Researcher: The target is a nematode UMP-CMP kinase.

Target sequence: MHNVVFVLGPPGSGKGTICAKIQENLGYVHLSAGDLLRAERQREGSEFGALIEQHIRNGSIVPVEITCALLENAMNNSGDAKGFLVDGFPRNEDNLQGWNKQMTGKALIQFVLFLSCPVPICIQRCLNRGQGRTDDNEESLKKRVETYNHQTFPIIEHFEKNGLVREVKSERSVEEIYADVVEVFNQTAKV

Starting binder: QEEQEIEDLIKFLRALLNYFEYFDDEEYDEIQSLVEKLLEAAEQGDIEKVKRYMEELEEEIEENGYEEEFAELVEELRKFLQ

This is the structural model for those sequences.
Amino acid sequence: MHNVVFVLGPPGSGKGTICAKIQENLGYVHLSAGDLLRAERQREGSEFGALIEQHIRNGSIVPVEITCALLENAMNNSGDAKGFLVDGFPRNEDNLQGWNKQMTGKALIQFVLFLSCPVPICIQRCLNRGQGRTDDNEESLKKRVETYNHQTFPIIEHFEKNGLVREVKSERSVEEIYADVVEVFNQTAKV
Amino acid sequence: QEEQEIEDLIKFLRALLNYFEYFDDEEYDEIQSLVEKLLEAAEQGDIEKVKRYMEELEEEIEENGYEEEFAELVEELRKFLQ
């Protein structure tokens, strides 16, 4: 059974950067749901890739079963890993329900690493990392943060009710954030 | 007839934005912003803005080297404007 840590936070919270550091230093494998979907769309002959394209073209949401299958396959194909960082998933209730349906008995959710960040800082970080289009990108980023607040944050609250959330404030330097993250993993790994 | 075509475009754009929600990377920030504007224009029935944002989206795809990744999706978008 695979050990899983969900890594969640708003756009601009630094999830990818922190996941890369955990993978480099703590023996976890970083899995991005988005990267897996993108790679599968580009893989020649992929039945899942064709289905992803077909659903989008037909105006349908990509079924969560595909995303979960890609995550499961990636975990099964990994060598000896201490655990997996699942980045950017679950994003909404459909994701969580699909995960519970397909992954129960195959993966154990150790905890949720929640990289919390005030909205203005999240937006500023996203603007600083991009090239160029300031006013239009800021409005788009505000909409993405609103979507996060309405769809993803309730998922975090769900896990908090079970004592599974470990919050790290991400409005600090990467070094300060990572130091707290290491402490979270040291405390949880002893269990 | 034309109303059904706009509704189909709206469904497609919403599905595409749902797909983009899996990415927090800045790689798609500009594409996602243009798709959001395209959706808003389609919801308002503003065909001139739809055409304008489609042209901007195609230009963005070319400038950033995404032609292969998004070729089929762009072809689908073009069908809604014909």
């Amino acid at each position: 059974m695979h050990n899983v840590v969900f890594v969640l936070g708003p756009p601009g919270s630094g999830k990818g950067t922190i996941c890369a550091k955990i993978q480099e230093n703590l023996g976890y494998v970083h899995l991005s749901a988005g990267d897996l979907l993108r790679a599968e769309r580009q893989r020649e002959g992929s039945e899942f890739g064709a289905l992803i394209e077909q659903h989008i073209r037909n105006g349908s949401i990509v079924p969560v079963e595909i995303t979960c299958a890609l995550l499961e396959n990636a975990m099964n194909n990994s060598g000896d890993a201490k655990g997996f960082l699942v980045d950017g998933f679950p994003r909404n209730e459909d994701n969580l329900q699909g995960w519970n349906k397909q992954m129960t008995g195959k993966a154990l959710i150790q905890f949720v690493l929640f990289l919390s960040c005030p909205v203005p800082i999240c937006i500023q970080r996203c603007l600083n990392r991009g090239q160029g289009r300031t006013d239009d990108n800021e409005e788009s980023l505000k909409k993405r943060v609103e979507t996060y607040n309405h769809q993803t944050f309730p998922i975090i609250e769900h896990f908090e009710k079970n004592g599974l959330v470990r919050e790290v404030k991400s409005e600090r330097s990467v070094e300060e954030i990572y130091a707290d993250v290491v402490e979270v993993f040291n405390q949880t790994a002893k269990v | 007839q034309e109303e059904q075509e706009i509704e189909d475009l709206i469904k497609f754009l919403r599905a595409l934005l749902n797909y983009f929600e899996y990415f927090d990377d800045e790689e798609y920030d500009e594409i996602q912003s243009l798709v959001e504007k395209l959706l808003e224009a389609a919801e308002q029935g503003d065909i001139e803005k739809v055409k304008r944002y489609m042209e901007e989206l195609e230009e963005e795809i070319e400038e950033n080297g995404y032609e292969e990744e998004f070729a089929e999706l762009v072809e689908e978008l073009r069908k809604f404007l014909q």

Modeller: All structures and binding outcomes here are computer predictions, not measurements.

Researcher: Is Y22Q/L73T in the binder deleterious to binding?

Modeller: Yes, it is predicted to be highly deleterious, so the starting design remains our reference. Binder Tyr22, in helix 1, rests against target Ala33, Leu37 and Arg91 and hydrogen-bonds to Asn95. Glutamine keeps only Leu37 of these, adding a backbone bond to target Gly34. In helix 4, binder Thr73 loses the leucine's contact with target Ile56. Either loss of packing could matter.

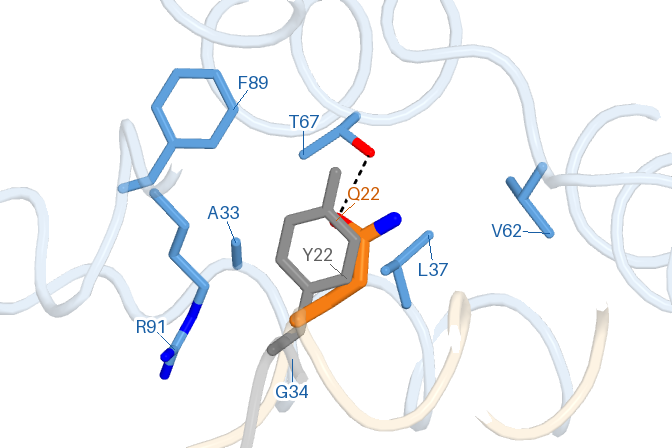
Y22Q, with the old side chain gray, the new one orange and target residues, including Ala33, Leu37 and Arg91, blue. Here and below, any dashes link polar atoms that lie close in one sampled model; only those that persist from model to model count as bonds in the text.

Researcher: Is Y22L/Q32M something I'd regret ordering, binding-wise?

Modeller: Probably; predicted binding gets much worse. Binder Leu22 touches target Leu37 but gives up Ala33, Arg91 and Asn95. Binder Met32 still lies against target Arg144, without the glutamine's hydrogen bond. Hydrophobicity alone may not replace tyrosine's ring and hydroxyl, though the second mutation clouds that inference.

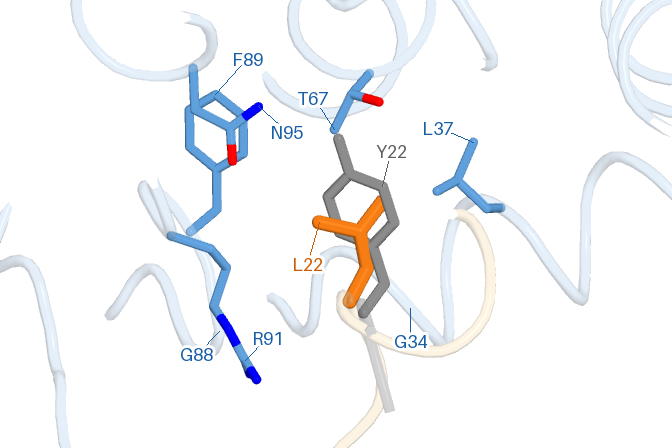
Y22L among target Leu37, Thr67, Arg91 and Asn95.

Researcher: Can A15E/E36Y be regarded as beneficial for engaging the target?

Modeller: No, it is predicted to be very detrimental. Binder Ala15 sits against target Ile56, Gly59 and Ser60; glutamate trades Ile56 for Ile61, which binder Asn18 stops touching. Binder Tyr36 loses the glutamate's hydrogen bond to target Ser140 while extending to Lys143 and Arg144. A bulky, charged residue at binder position 15 may suit that uncharged patch poorly.

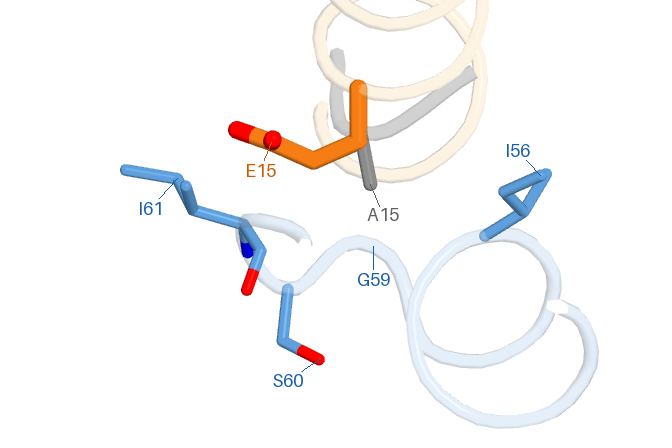
A15E beside target Ile56, Gly59, Ser60 and Ile61.

Researcher: What's the binding verdict on L16F/E36D?

Modeller: Unfavorable: much weaker predicted binding. Yet binder Phe16 still meets target Ile56, and binder Asp36 keeps the hydrogen bond to target Ser140, so these contacts don't explain it. The cost may be indirect: binder Leu73 leaves target Ile56, and binder Asp24 swaps a salt bridge with target Arg91 for one with Arg129.

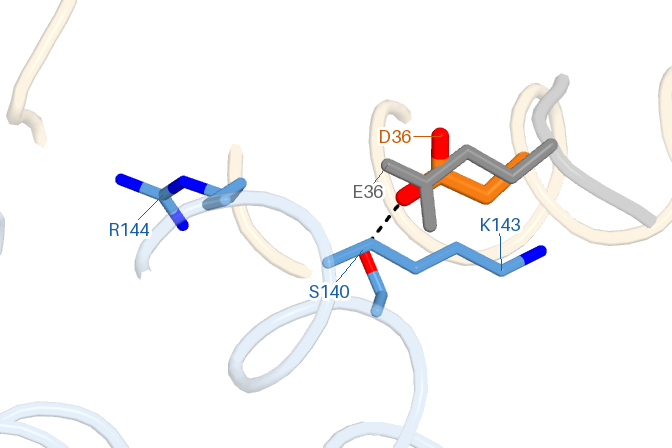
E36D near target Ser140, Lys143 and Arg144.

Researcher: How would D29A/Q32L change the interaction?

Modeller: It is predicted to strengthen it, and this variant becomes the reference. In helix 2, binder Ala29 gives up the aspartate's salt bridges to target Arg129 and Arg144 and nestles against Leu141. Binder Leu32 only grazes target Ser140 and Arg144, losing the hydrogen bond to the latter. Binder Tyr19 also gains target Leu37 and Ile52. Better nonpolar packing may outweigh the lost polar bonds.

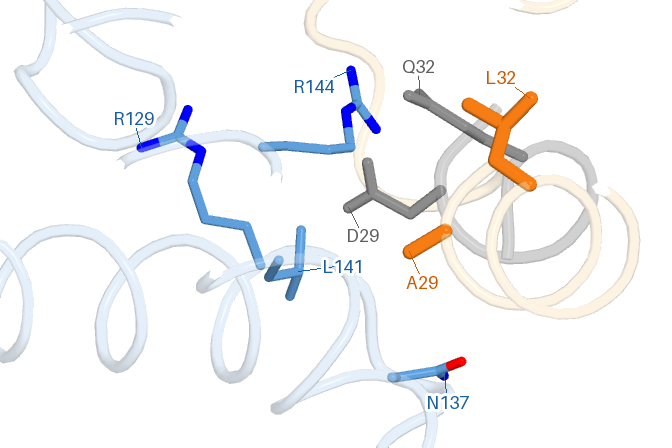
D29A/Q32L with target Arg129, Asn137, Leu141 and Arg144.

Researcher: Might the F23S/Y66V variant be expected to bind more poorly?

Modeller: Yes, poorer binding is expected. Phe23, in the binder's first loop, covers target Gly34 and Arg38, whereas serine offers just a hydrogen bond to Arg38. Binder position 66 has no lasting target contact either way. Losing the Phe23 ring is a plausible cause, but Y66V could affect the binder's fold.

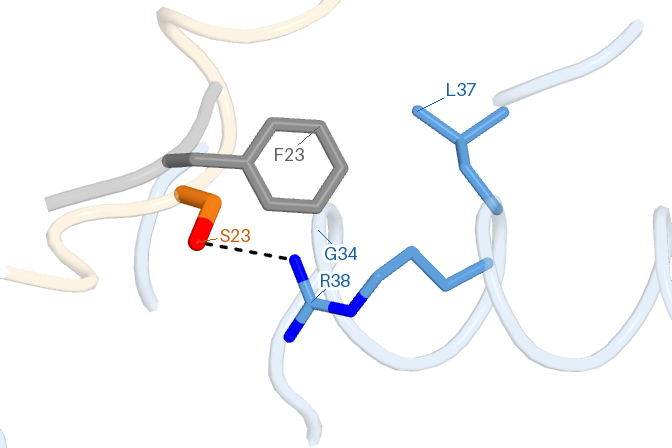
F23S beside target Gly34, Leu37 and Arg38.

Researcher: Is F20I/A29D deleterious to binding?

Modeller: Yes, the prediction is that it's deleterious. Restoring binder Asp29 recovers the salt bridges to target Arg129 and Arg144 but sacrifices the Leu141 contact. That suggests nonpolar packing serves better than charge here. Binder position 20 has no stable target contact before or after, though F20I could contribute indirectly.

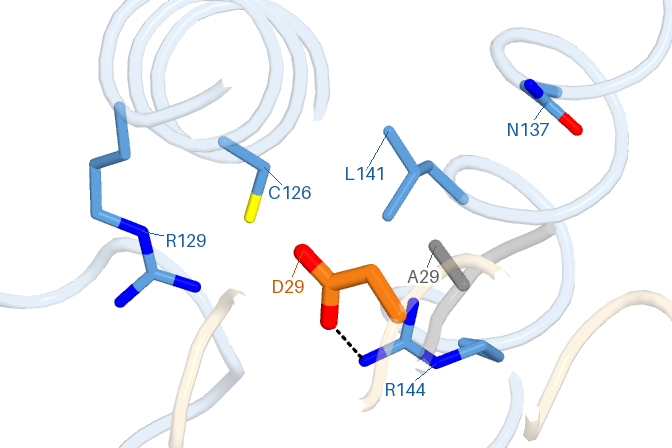
A29D among target Arg129, Leu141 and Arg144.

Researcher: Would I regret ordering D24Q/L32A?

Modeller: Probably; modelled binding falls sharply. Binder Asp24 forms a salt bridge with target Lys15, despite lying near the acidic Asp87. Glutamine loses that bridge and merely brushes target Gly16 and Asp87. Binder Ala32 loses the leucine's already faint contacts. The missing loop charge is a reasonable suspect, though it isn't isolated.

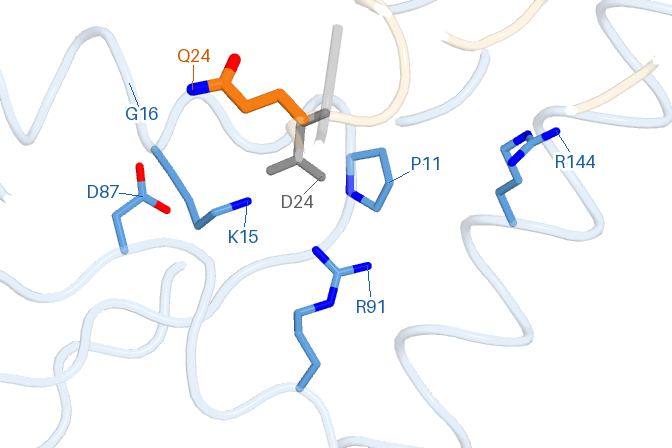
D24Q near target Lys15, Gly16, Asp87 and Arg91.

Researcher: Can E72D/E75R be considered beneficial for engagement?

Modeller: No, it is computed to be detrimental. In helix 4, the shorter binder Asp72 keeps the salt bridge to target Arg41 and the contact with Arg57, but no longer reaches Ile56. Binder Glu75 pairs with target Arg57, and arginine puts a like charge there instead. Both lost reach and repulsion may contribute.

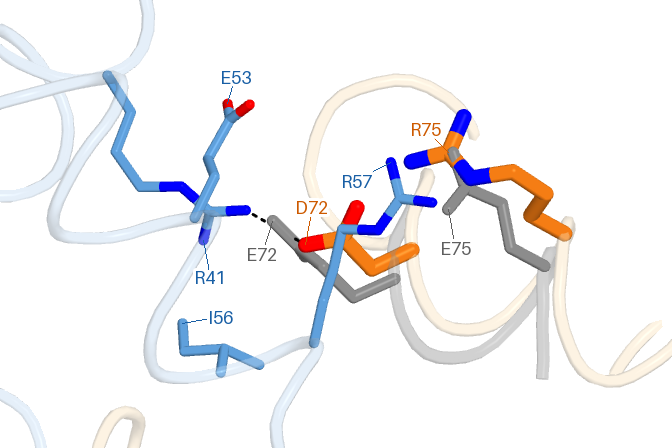
E72D/E75R facing target Arg41, Glu53, Ile56 and Arg57.

Researcher: What's the verdict on Y22I/E72Y?

Modeller: Unfavorable: far weaker binding is predicted. Binder Ile22 retains only target Arg91, abandoning Leu37, Thr67 and Asn95. Binder Tyr72 lies along target Arg41, Glu53 and Ile56, but replaces the Arg41 salt bridge with a hydrogen bond. Like glutamine and leucine, isoleucine seems unable to fill the Tyr22 site, although each comes with a second mutation.

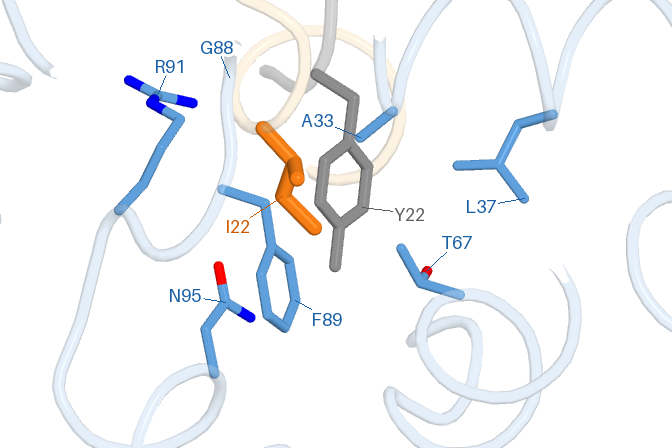
Y22I among target Leu37, Thr67, Arg91 and Asn95.

Researcher: How would E21Q/E30W alter the interaction?

Modeller: It is expected to weaken it greatly. Binder Gln21 preserves the backbone hydrogen bond to target Arg91. Binder Glu30 touches target Gly132 and hydrogen-bonds to Asn137, whereas tryptophan leans on Arg133 instead. Losing those bonds, or removing two negative charges near target arginines, could be responsible.

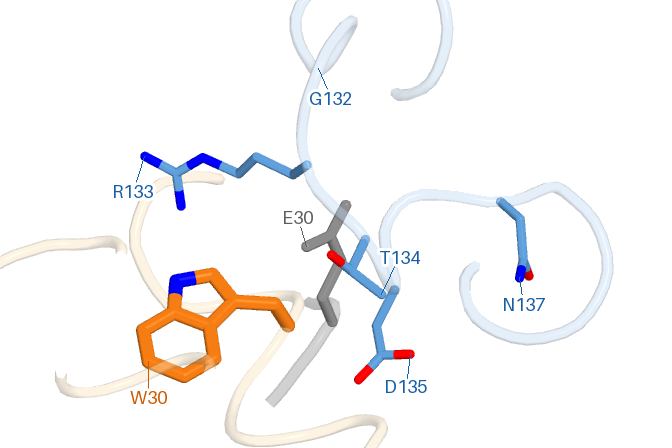
E30W beside target Gly132, Arg133 and Asn137.

Researcher: Might F23V/A29S bind more poorly?

Modeller: Yes, much poorer binding is expected. Binder Val23 keeps target Gly34 but misses Arg38. Binder Ser29 exchanges the contact with target Leu141 for a hydrogen bond to Arg144. Both mutations remove packing, which the new bond apparently cannot repay.

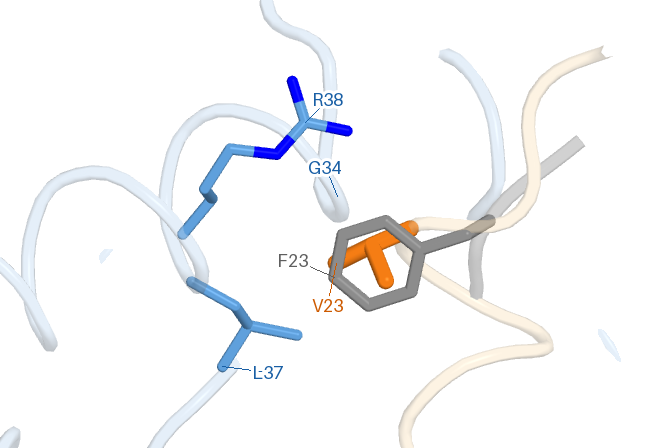
F23V near target Gly34, Leu37 and Arg38.

Researcher: Is N18F/S33Y deleterious to binding?

Modeller: No; it is predicted to be advantageous, and it joins D29A/Q32L in the reference. Binder Phe18 keeps the asparagine's contact with target Ile61 and adds Asn92 and Asp94. Binder Ser33 hydrogen-bonds to the backbone of target Asp136; tyrosine instead bonds to Glu139 and lies across Glu139, Ser140 and Lys143. The rings plausibly help by covering more surface, but neither can be credited alone.

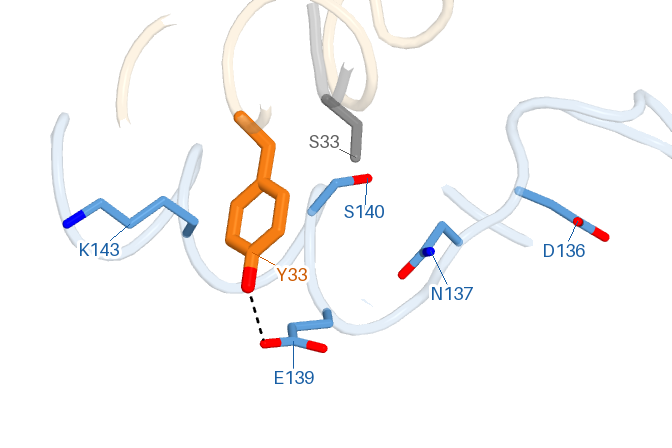
S33Y with target Asp136, Glu139, Ser140 and Lys143.

Researcher: Is F23S/E69D an order I'd regret?

Modeller: Probably; predicted binding is far worse. Binder Phe23 now contacts target Gly34 and Arg38 and makes a backbone hydrogen bond to Arg144, while serine only skims Gly34. Binder Asp69 gains a hydrogen bond to target Gln42, where glutamate has no regular partner. Losing Phe23 accompanies a predicted decline with three different companion mutations, which points to the ring.

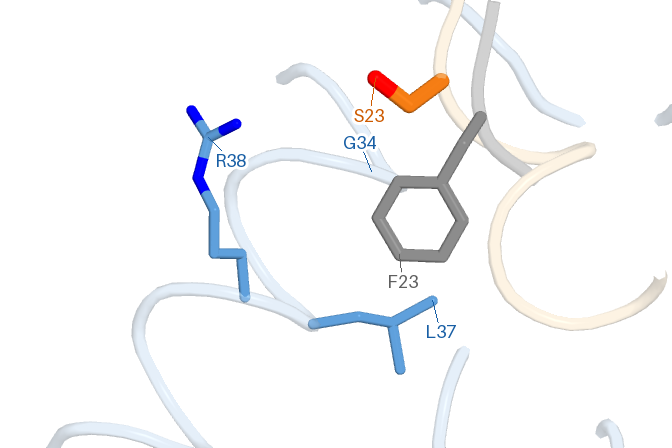
F23S alongside target Gly34, Leu37 and Arg38.

Researcher: Can K11N/A29T be regarded as beneficial?

Modeller: No, it is predicted to be inconsequential, so the reference stands. Binder Asn11 touches target Gly59 as lysine does. Binder Thr29 keeps the alanine's contacts with target Ser140, Leu141 and Arg144 and adds a hydrogen bond to Arg144. Its methyl group may preserve the Leu141 packing that serine and aspartate lack.

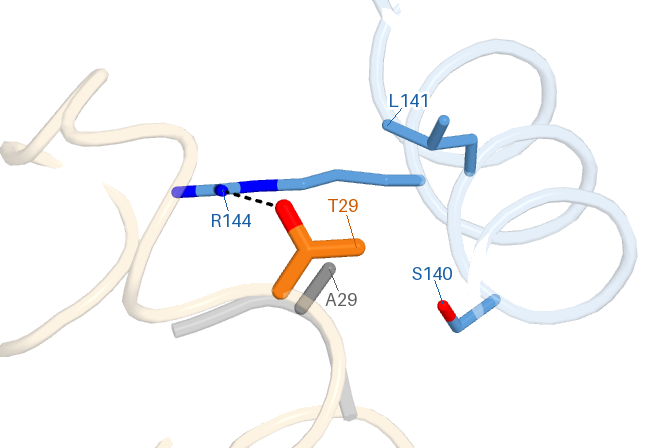
A29T against target Ser140, Leu141 and Arg144.

Researcher: What's the binding verdict on D24N/D25I?

Modeller: Unfavorable: modelled binding is much weaker. Binder Asn24 loses the aspartate's salt bridges to target Lys15 and Arg91 and scarcely reaches Arg129. Binder Ile25 trades a salt bridge with target Arg38 for contact with Pro11 and Arg144. This basic region appears to favor an acidic loop, consistent with the D24Q variant.

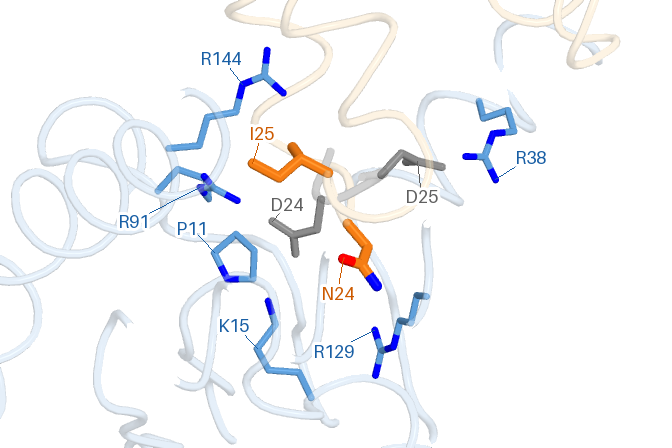
D24N/D25I among target Pro11, Lys15, Arg38, Arg91 and Arg144.

Researcher: Which design comes out best overall?

Modeller: The one carrying N18F/D29A/Q32L/S33Y. It is predicted to bind better than the start, and its interface is modelled with confidence.

Final binder: QEEQEIEDLIKFLRALLFYFEYFDDEEYAEILYLVEKLLEAAEQGDIEKVKRYMEELEEEIEENGYEEEFAELVEELRKFLQ

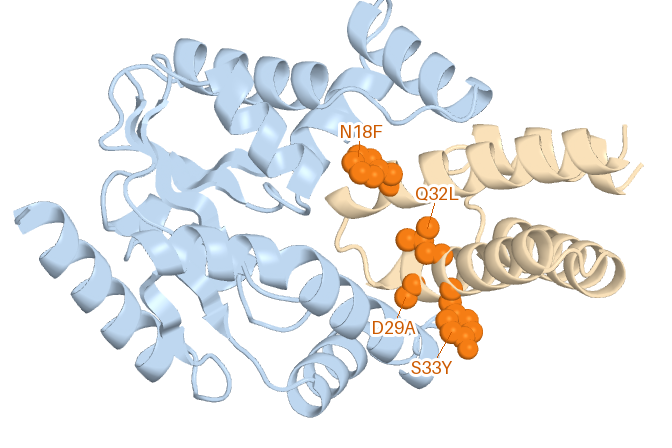
The final complex, with the target pale blue, the binder pale orange and the side chains changed by N18F/D29A/Q32L/S33Y as orange spheres.

Researcher: What does this target want from a binder?

Modeller: The predictions favor aromatic packing supported by well-placed acids, though paired mutations leave individual roles as inferences. Binder Tyr22 fits among target Leu37, Phe89 and Arg91 and hydrogen-bonds to Thr67 and Asn95, while binder Phe23 covers target Gly34 and Arg38. Binder Phe12, Leu16 and Tyr19 gather around target Ile56, and aromatics at binder positions 18 and 33 together extend the interface.

Acids are favored at binder positions 24 and 25, facing target Lys15, Arg91 and Arg38, and at binder positions 72 and 75, facing target Arg41 and Arg57. Binder position 29 suits a small side chain that can touch target Leu141, such as alanine or threonine.

The predictions argue against removing the rings at binder positions 22 and 23, neutralizing the acidic loop, or placing glutamate at 15, tryptophan at 30 or arginine at 75. They also caution against trading packing for polar bonds at binder position 29, even with target arginines in reach.